The target is a hemerythrin family protein from a Rhodocyclaceae bacterium.

Target sequence: MLINEWTPSLEIGVGEMDQDHRVLFDLLQRIQHADEQGDFEEAKRVLEELHGYTEWHFAREEALMRIHRYEFAAEHRDEHRRLSEQVAHMQDELAHDHLMPHDIATFMQRWLVNHIAGADRHAGEAIARSRSARERGTVNEAGRSD

Starting antibody Fv, with heavy (HC) and light (LC) chains each numbered sequentially: VH: QVQLQESGPGLVKPSETLSLTCTVSGFSINNGFVHWVRQAPGKGLEWLGVIDRSGKTKYNTPFTSRLTISVDTSKNQFSLKLSSVTAADTAVYYCARIDRKGREHWGQGTLVTVSS VL: EIVLTQSPDFQSVTPKEKVTITCRASQSVGTYLHWYQQKPDQSPKLLIKHASTLQSGIPSRFSGSGSGTDFTLTINSLEAEDAATYYCQQDDNDPLTFGQGTKLEIK

Predicted structure:
């Protein structure tokens, strides 16, 4: 039904992003468990938690991209915005009983896997390079070298 | 229950350094980032900069020579120092962040008056 | 830096009226334009994200539209509690900037 386990192949090497990705996968698994138990209200509750954590995660990634001056930040933010808009639409459909919570979770899981493998991996590699260069060069806690 | 609280002296003399603290409760600072924004009395909002949990920052360009934003994770605190202040730096200073539920939180703000 | 110019600066309004506030950017910001409400002696509150996405808990009488350089915040049928200053804010390009604000008062 759903992808079920976070795997090391999803790591991108930026601790903040990897931490958030694990939390998102744990929430998706909790929705799957509630669905398997027929617990519709629990699935809806965890889905709200998943949505809020996703917005938090996007804000964190976007802050990292701003701080590290990531070249493709605009394209990456557009992916986040498009997901947020689609989820809002699906939640309206859910409120009118046109969708089930697991339909939204399945969509988000598929989106998340593709996003990690593409946009997040590219950003993560750039952020990691930026951190290594700052460690070797002039490092300023205030970030003036930006 | 994320709460943000700005604190610091209400009065600072010209040419001195303004020093503020933003204390975060109900959320571990190790997983977050904070924006600083100010608002001169009767005026609009001005973004100052952002800091993440590792202490990395991005500043608004006019402030890069005077502004230092830092973090003390052991105290769940962010700090702002603005050097060489003038009357133009009189403002309410806010810290703001988004929580893990996707909601935006602002502190109540603290007024700093620059006056001799 | 991107300058955001709001219009009007001030408006005195009667409850139940439709209110329109505009924000013009000095260069295109795409849809990365957001709207905040600030009541007296309070911190700002996000109303609309990405030009048109209404935030959770914000009344449906608020709406936003626009892209590029011209943006509009609309309040359909103003309530007394909507008396506040409204700001647009862009984050398309650093530094993040705010409009000068539009103050709404109740007649």
């Amino acid at each position: 039904m759903l992808i079920n386990e976070w795997t090391p192949s999803l790591e991108i090497g930026v601790g903040e992003m990897d931490q958030d990705h694990r939390v998102l996968f744990d929430l998706l698994q909790r929705i799957q468990h509630a669905d398997e138990q027929g617990d519709f209200e629990e699935a809806k509750r965890v889905l709200e938690e998943l949505h809020g954590y996703t917005e938090w995660h996007f804000a964190r990634e976007e802050a990292l991209m701003r701080i590290h001056r990531y070249e493709f930040a605009a394209e990456h933010r557009d992916e986040h915005r498009r997901l947020s808009e689609q989820v809002a639409h699906m939640q309206d459909e859910l409120a009118h009983d046109h969708l089930m919570p697991h339909d939204i979770a399945t969509f988000m899981q598929r989106w998340l896997v593709n996003h990690i493998a593409g946009a997040d991996r590219h950003a993560g590699e750039a952020i990691a390079r930026s951190r290594s260069a700052r460690e070797r060069g002039t490092v300023n806690e205030a970030g003036r070298s930006d | 229950q994320v709460q943000l609280q700005e604190s610091g002296p209400g009065l600072v003399k010209p040419s001195e350094t303004l020093s503020l603290t933003c204390t975060v409760s109900g959320f571990s600072i190790n997983n977050g980032f904070v924006h600083w924004v100010r608002q001169a009395p009767g005026k609009g909002l001005e973004w100052l900069g952002v800091i993440d949990r590792s202490g990395k920052t991005k500043y608004n360009t006019p402030f890069t020579s005077r502004l230092t934003i830092s973090v003390d994770t052991s105290k769940n605190q962010f700090s702002l120092k603005l050097s060489s202040v003038t009357a133009a730096d009189t403002a309410v200073y806010y810290c703001a962040r988004i929580d893990r539920k996707g909601r935006e939180h602002w502190g109540q703000g603290t007024l700093v008056t620059v006056s001799s | 830096e991107i300058v955001l110019t709001q219009s009007p600066d001030f408006q005195s309004v009667t409850p139940k009226e439709k209110v329109t506030i505009t924000c013009r950017a000095s260069q295109s910001v795409g849809t990365y334009l957001h709207w905040y409400q600030q009541k007296p002696d309070q911190s700002p509150k996000l109303l609309i994200k990405h030009a048109s996405t209404l935030q959770s808990g914000i009344p449906s009488r608020f709406s936003g539209s626009g892209s590029g350089t011209d943006f509009t915040l609309t309040i359909n049928s103003l309530e007394a509690e909507d008396a506040a200053t409204y700001y647009c804010q862009q984050d398309d390009n650093d530094p993040l900037t705010f409009g000068q604000g539009t103050k709404l008062e109740i007649k």

All structures and binding outcomes here are computed predictions, not measurements.

## Variant 1

HC G32 grazes target W56 and R60, while HC K56 brushes target I67, R134 and E141. What happens with HC G32F and HC K56L together?

The variant ranks far lower than the start, which remains the parent sequence. It cannot be placed reliably on the target, so its contacts are unknown. A ring may not fit where glycine sits, but either swap could be responsible.

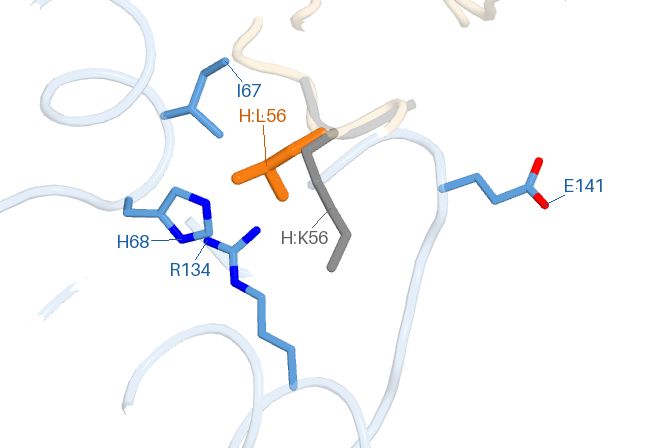
HC K56L near target I67, R134 and E141, with the old side chain gray, the new one orange and target residues blue. In every panel, a dashed line is a polar contact in that particular model; the description keeps to bonds found in a majority of the models.

## Variant 2

In CDR-H3, HC K101 skims target G52 and Y53, and HC G102 forms a backbone-to-backbone hydrogen bond with that G52. How does HC K101T with HC G102L fare?

The pair is computed to be strongly unfavorable, and no dependable binding mode emerges. Backbone pairing requires a close approach that leucine might obstruct, though its effect is not isolated.

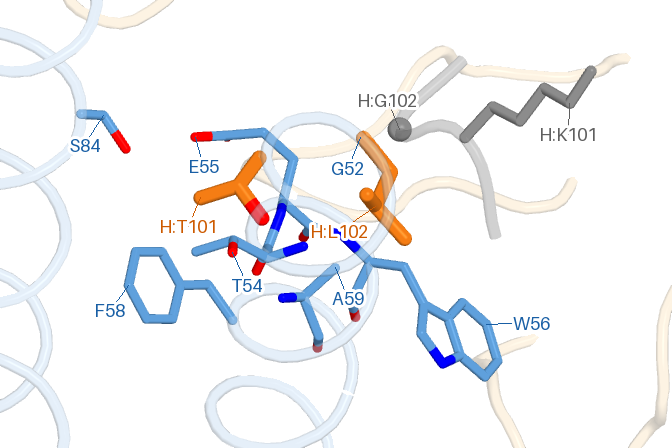
HC K101T and HC G102L near target G52, E55 and W56.

## Variant 3

LC L96, in CDR-L3, rests against target R66. What does LC L96Q do?

This variant is far inferior by the score, and its placement is uncertain. Leucine probably offers the arginine's hydrocarbon stem a nonpolar surface that glutamine cannot match.

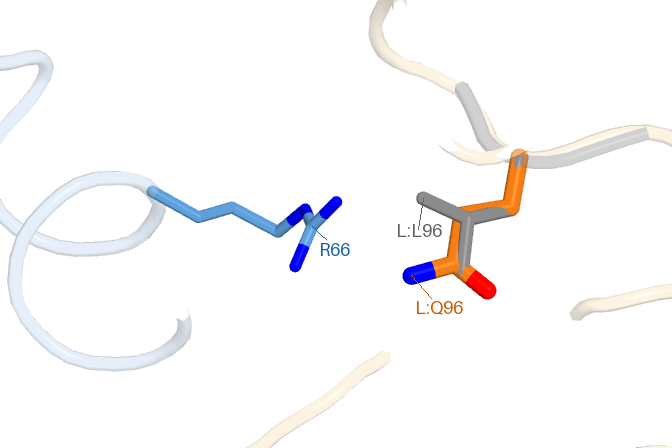
LC L96Q beside target R66.

## Variant 4

HC R53 touches target E16 but lies near the like-charged target R60, and LC H50 leans on target R81. What follows from HC R53Y plus LC H50E?

Predicted binding is much weaker, with no trustworthy complex to inspect. Removing a repulsion and offering R81 an acid both sound helpful, but losing the existing contacts may cost more.

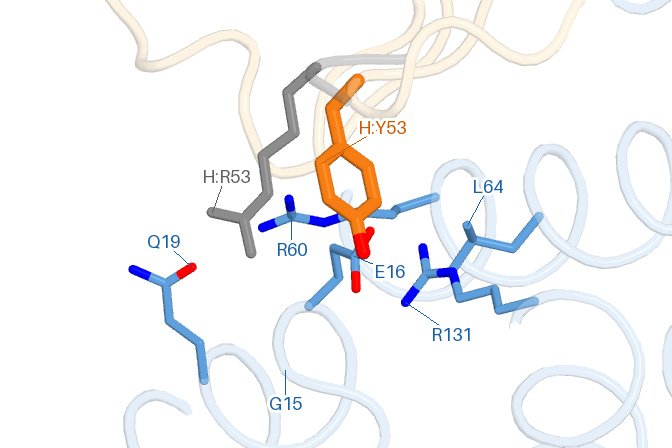
HC R53Y near target E16, Q19 and R60.

## Variant 5

LC D91 holds target R77 through a salt bridge and a backbone hydrogen bond, while HC R53 sits by target E16 and R60. Where does HC R53H with LC D91T rank?

It ranks far lower than the parent sequence, and its contacts cannot be assigned. Threonine cannot form the salt bridge, a plausible cost, although the histidine may contribute too.

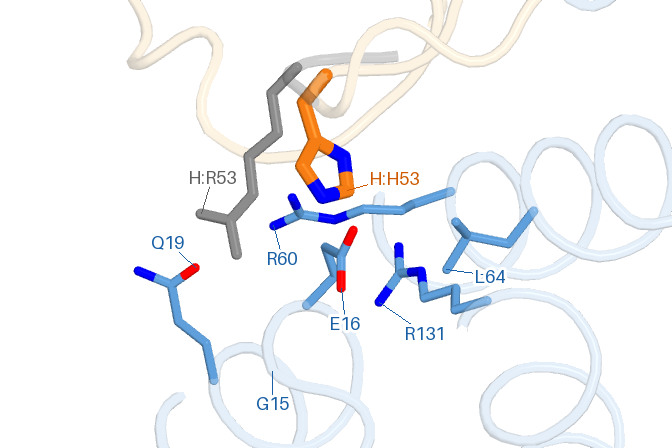
HC R53H near target E16, Q19 and R60.

## Variant 6

What if LC D91, the acidic partner of target R77, changes alone, through LC D91I?

The swap is computed to be highly unfavorable and yields no reliable complex. Both replacements tried here remove the negative charge and branch close to the backbone, so charge, shape or both probably matter.

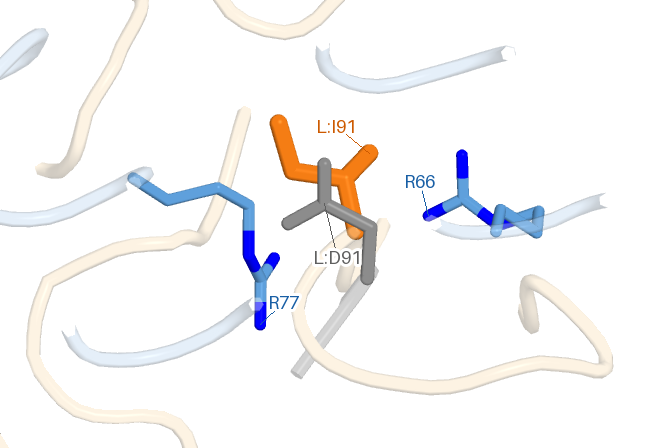
LC D91I near target R66 and R77.

## Variant 7

HC K58, in CDR-H2, puts a positive charge close to target R69. How does HC K58Y compare?

It ranks higher and becomes the parent sequence. The tyrosine lies against target R66, I67 and R69. It likely relieves repulsion while giving the isoleucine and both arginines a broad ring to rest on.

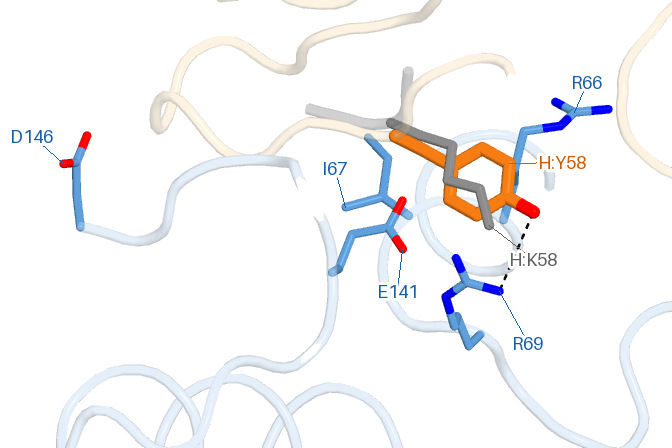
HC K58Y near target R66, I67 and R69.

## Variant 8

In this parent sequence, HC K56 contacts target R134, bringing two positive charges together. What is the effect of HC K56E?

The variant is predicted to bind much more tightly, and the swap is carried forward. The glutamate forms salt bridges with target R131 and R134 and a hydrogen bond with target H68. HC D52 also gains a salt bridge to R131. Turning repulsion into attraction apparently outweighs the new acid's proximity to target E16.

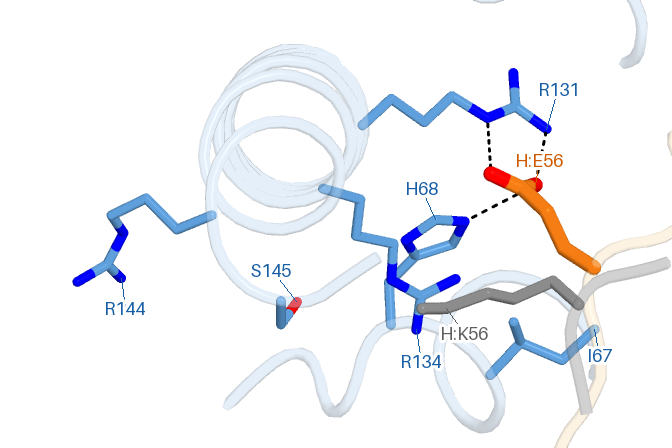
HC K56E near target H68, R131 and R134.

## Variant 9

HC G32, in CDR-H1, makes only glancing contact with target W56 and R60. What comes of HC G32Q?

The result is inferior by the score, so glycine stays. Glutamine finds no lasting partner on the target. This loop may need glycine's small size or backbone freedom, which would also fit the earlier phenylalanine variant.

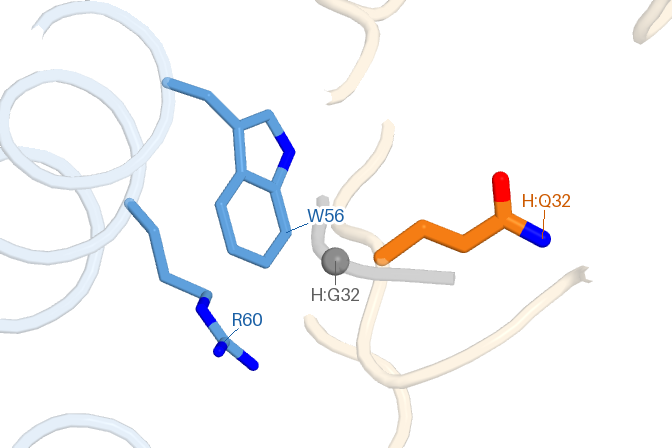
HC G32Q near target W56 and R60.

## Variant 10

HC E56 pairs with target R131 and R134 and hydrogen-bonds to target H68. How does a neutral amide, HC E56N, perform?

It ranks lower, and glutamate is retained. Asparagine still touches R134, but the salt bridges and hydrogen bond disappear. Polarity alone seems insufficient without glutamate's charge and reach.

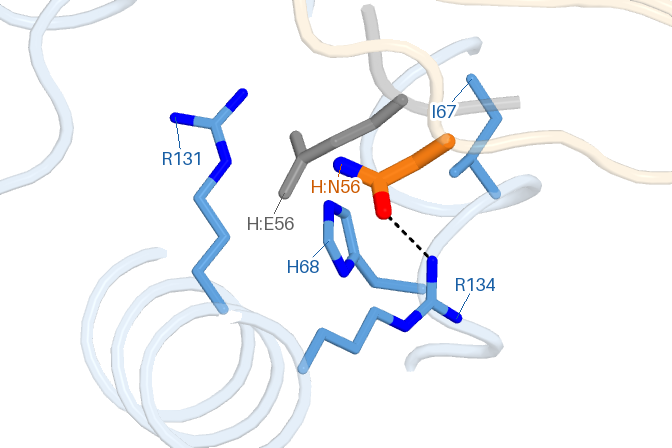
HC E56N near target H68, R131 and R134.

## Variant 11

HC Y58 spans target R66, I67 and R69, and LC D94 forms a salt bridge with that R66. What do HC Y58T and LC D94E do together?

The variant is predicted to bind far more weakly, and neither swap is kept. Threonine contacts R66 and I67 but misses R69, while glutamate preserves the salt bridge. Losing the ring is a likely cost, though the longer acid could also fit less well.

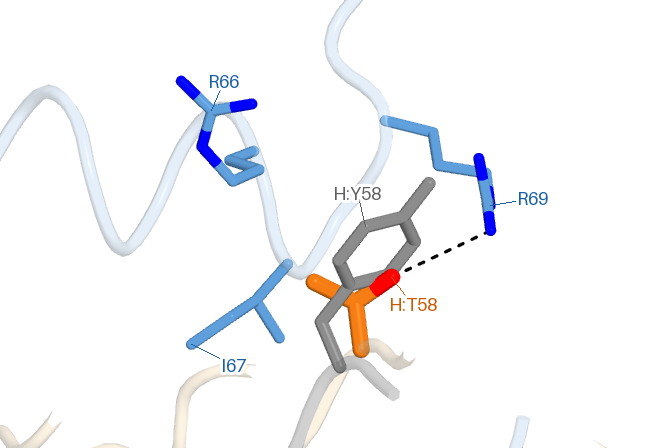
HC Y58T near target R66, I67 and R69.

## Variant 12

HC G102 hydrogen-bonds to target G52, backbone to backbone. What happens with HC G102R alone?

The variant ranks far lower and has no well-defined position on the target. As with leucine earlier, a side chain here may block the close approach or distort the loop.

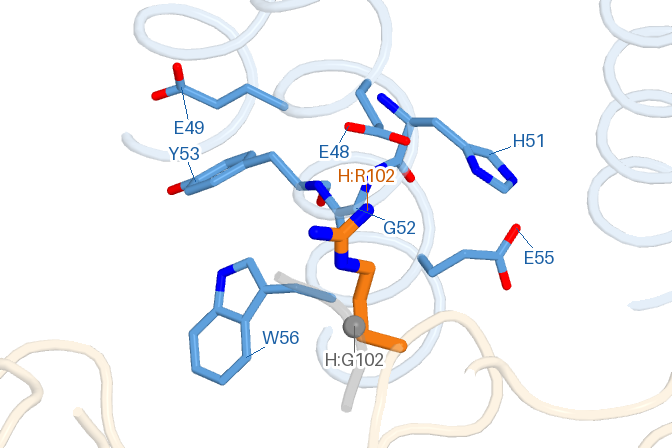
HC G102R near target G52, Y53 and E55.

## Variant 13

HC R100 lies against target Y53 and W56 and shares a backbone hydrogen bond with Y53. LC G30 has no consistent target contact. How do HC R100Y and LC G30K fare together?

The variant is superior by the score, and both swaps enter the parent sequence. Tyrosine keeps the arginine's contacts, and lysine adds a salt bridge to target D78, although LC K49 loses its bridge to target E55. Aromatic packing, the new charge pair or both could explain the gain.

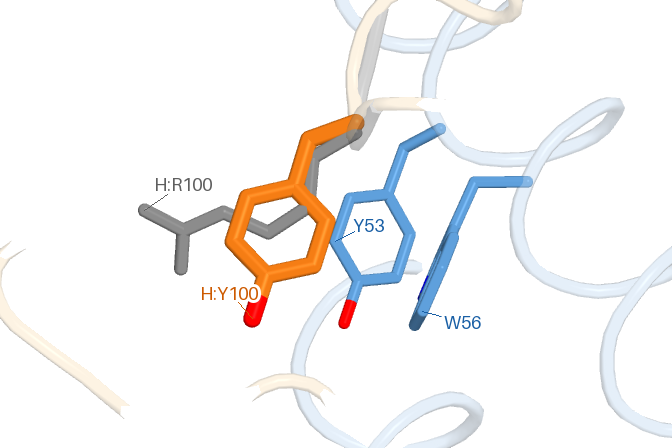
HC R100Y beside target Y53 and W56.

## Variant 14

HC E56 now engages target H68 and R131, and HC Y100 meets target Y53 and W56. What results from HC E56K with HC Y100S?

The combination is computed to be very unfavorable. Lysine touches target I67 and again sits by the like-charged target R134. Serine still meets both aromatics but loses the backbone hydrogen bond.

Elsewhere, LC H50 loses a hydrogen bond to target R81, and LC D92 loses its bonds to target R77. LC T31 gains hydrogen bonds to target R81 and E85, and LC K49 regains target E55. The charge reversal probably hurts, given variant 8, but serine may share the responsibility.

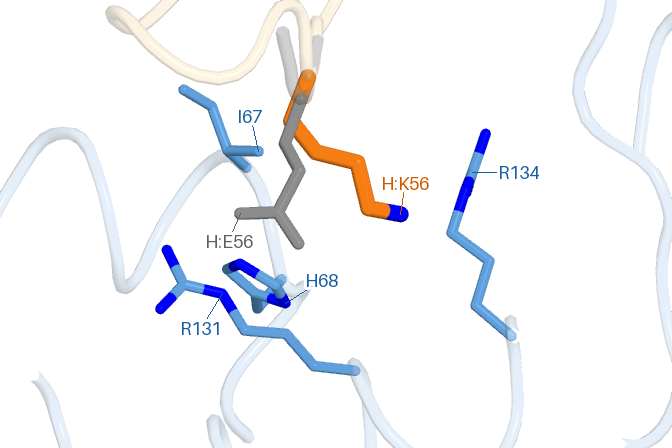
HC E56K near target I67, H68, R131 and R134.

## What this target wants

Variant 13 is the best overall and ranks far higher than the start. It carries HC K56E, HC K58Y, HC R100Y and LC G30K.

Final sequence: VH: QVQLQESGPGLVKPSETLSLTCTVSGFSINNGFVHWVRQAPGKGLEWLGVIDRSGETYYNTPFTSRLTISVDTSKNQFSLKLSSVTAADTAVYYCARIDYKGREHWGQGTLVTVSS VL: EIVLTQSPDFQSVTPKEKVTITCRASQSVKTYLHWYQQKPDQSPKLLIKHASTLQSGIPSRFSGSGSGTDFTLTINSLEAEDAATYYCQQDDNDPLTFGQGTKLEIK

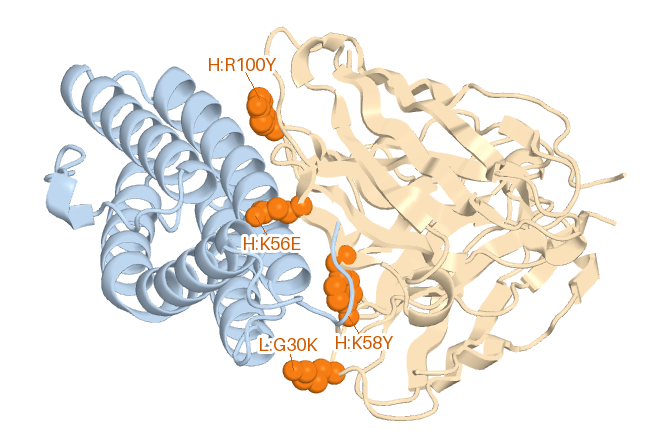
The whole final complex, with the target pale blue, the binder pale orange and side chains that differ from the start as orange spheres.

The predictions favor meeting this arginine-rich, largely helical surface with well-placed acids and rings. The clearest evidence supports glutamate at HC 56, facing target H68 and R131, and tyrosine at HC 58, across target R66, I67 and R69. Tyrosine at HC 100, against target Y53 and W56, and lysine at LC 30, beside target D78, are favored as a pair.

The modelled interface also rests on positions never varied. HC F33 and HC I98 cover target W56 and A59, while LC Y32 and LC D92 hold target R77.

The predictions further favor keeping glycine at HC 32 and HC 102, aspartate at LC 91 by target R77, and leucine at LC 96. They argue against adding bulk at those glycines, removing the acids at HC 56 or LC 91, and placing positive charge at HC 56 or HC 58.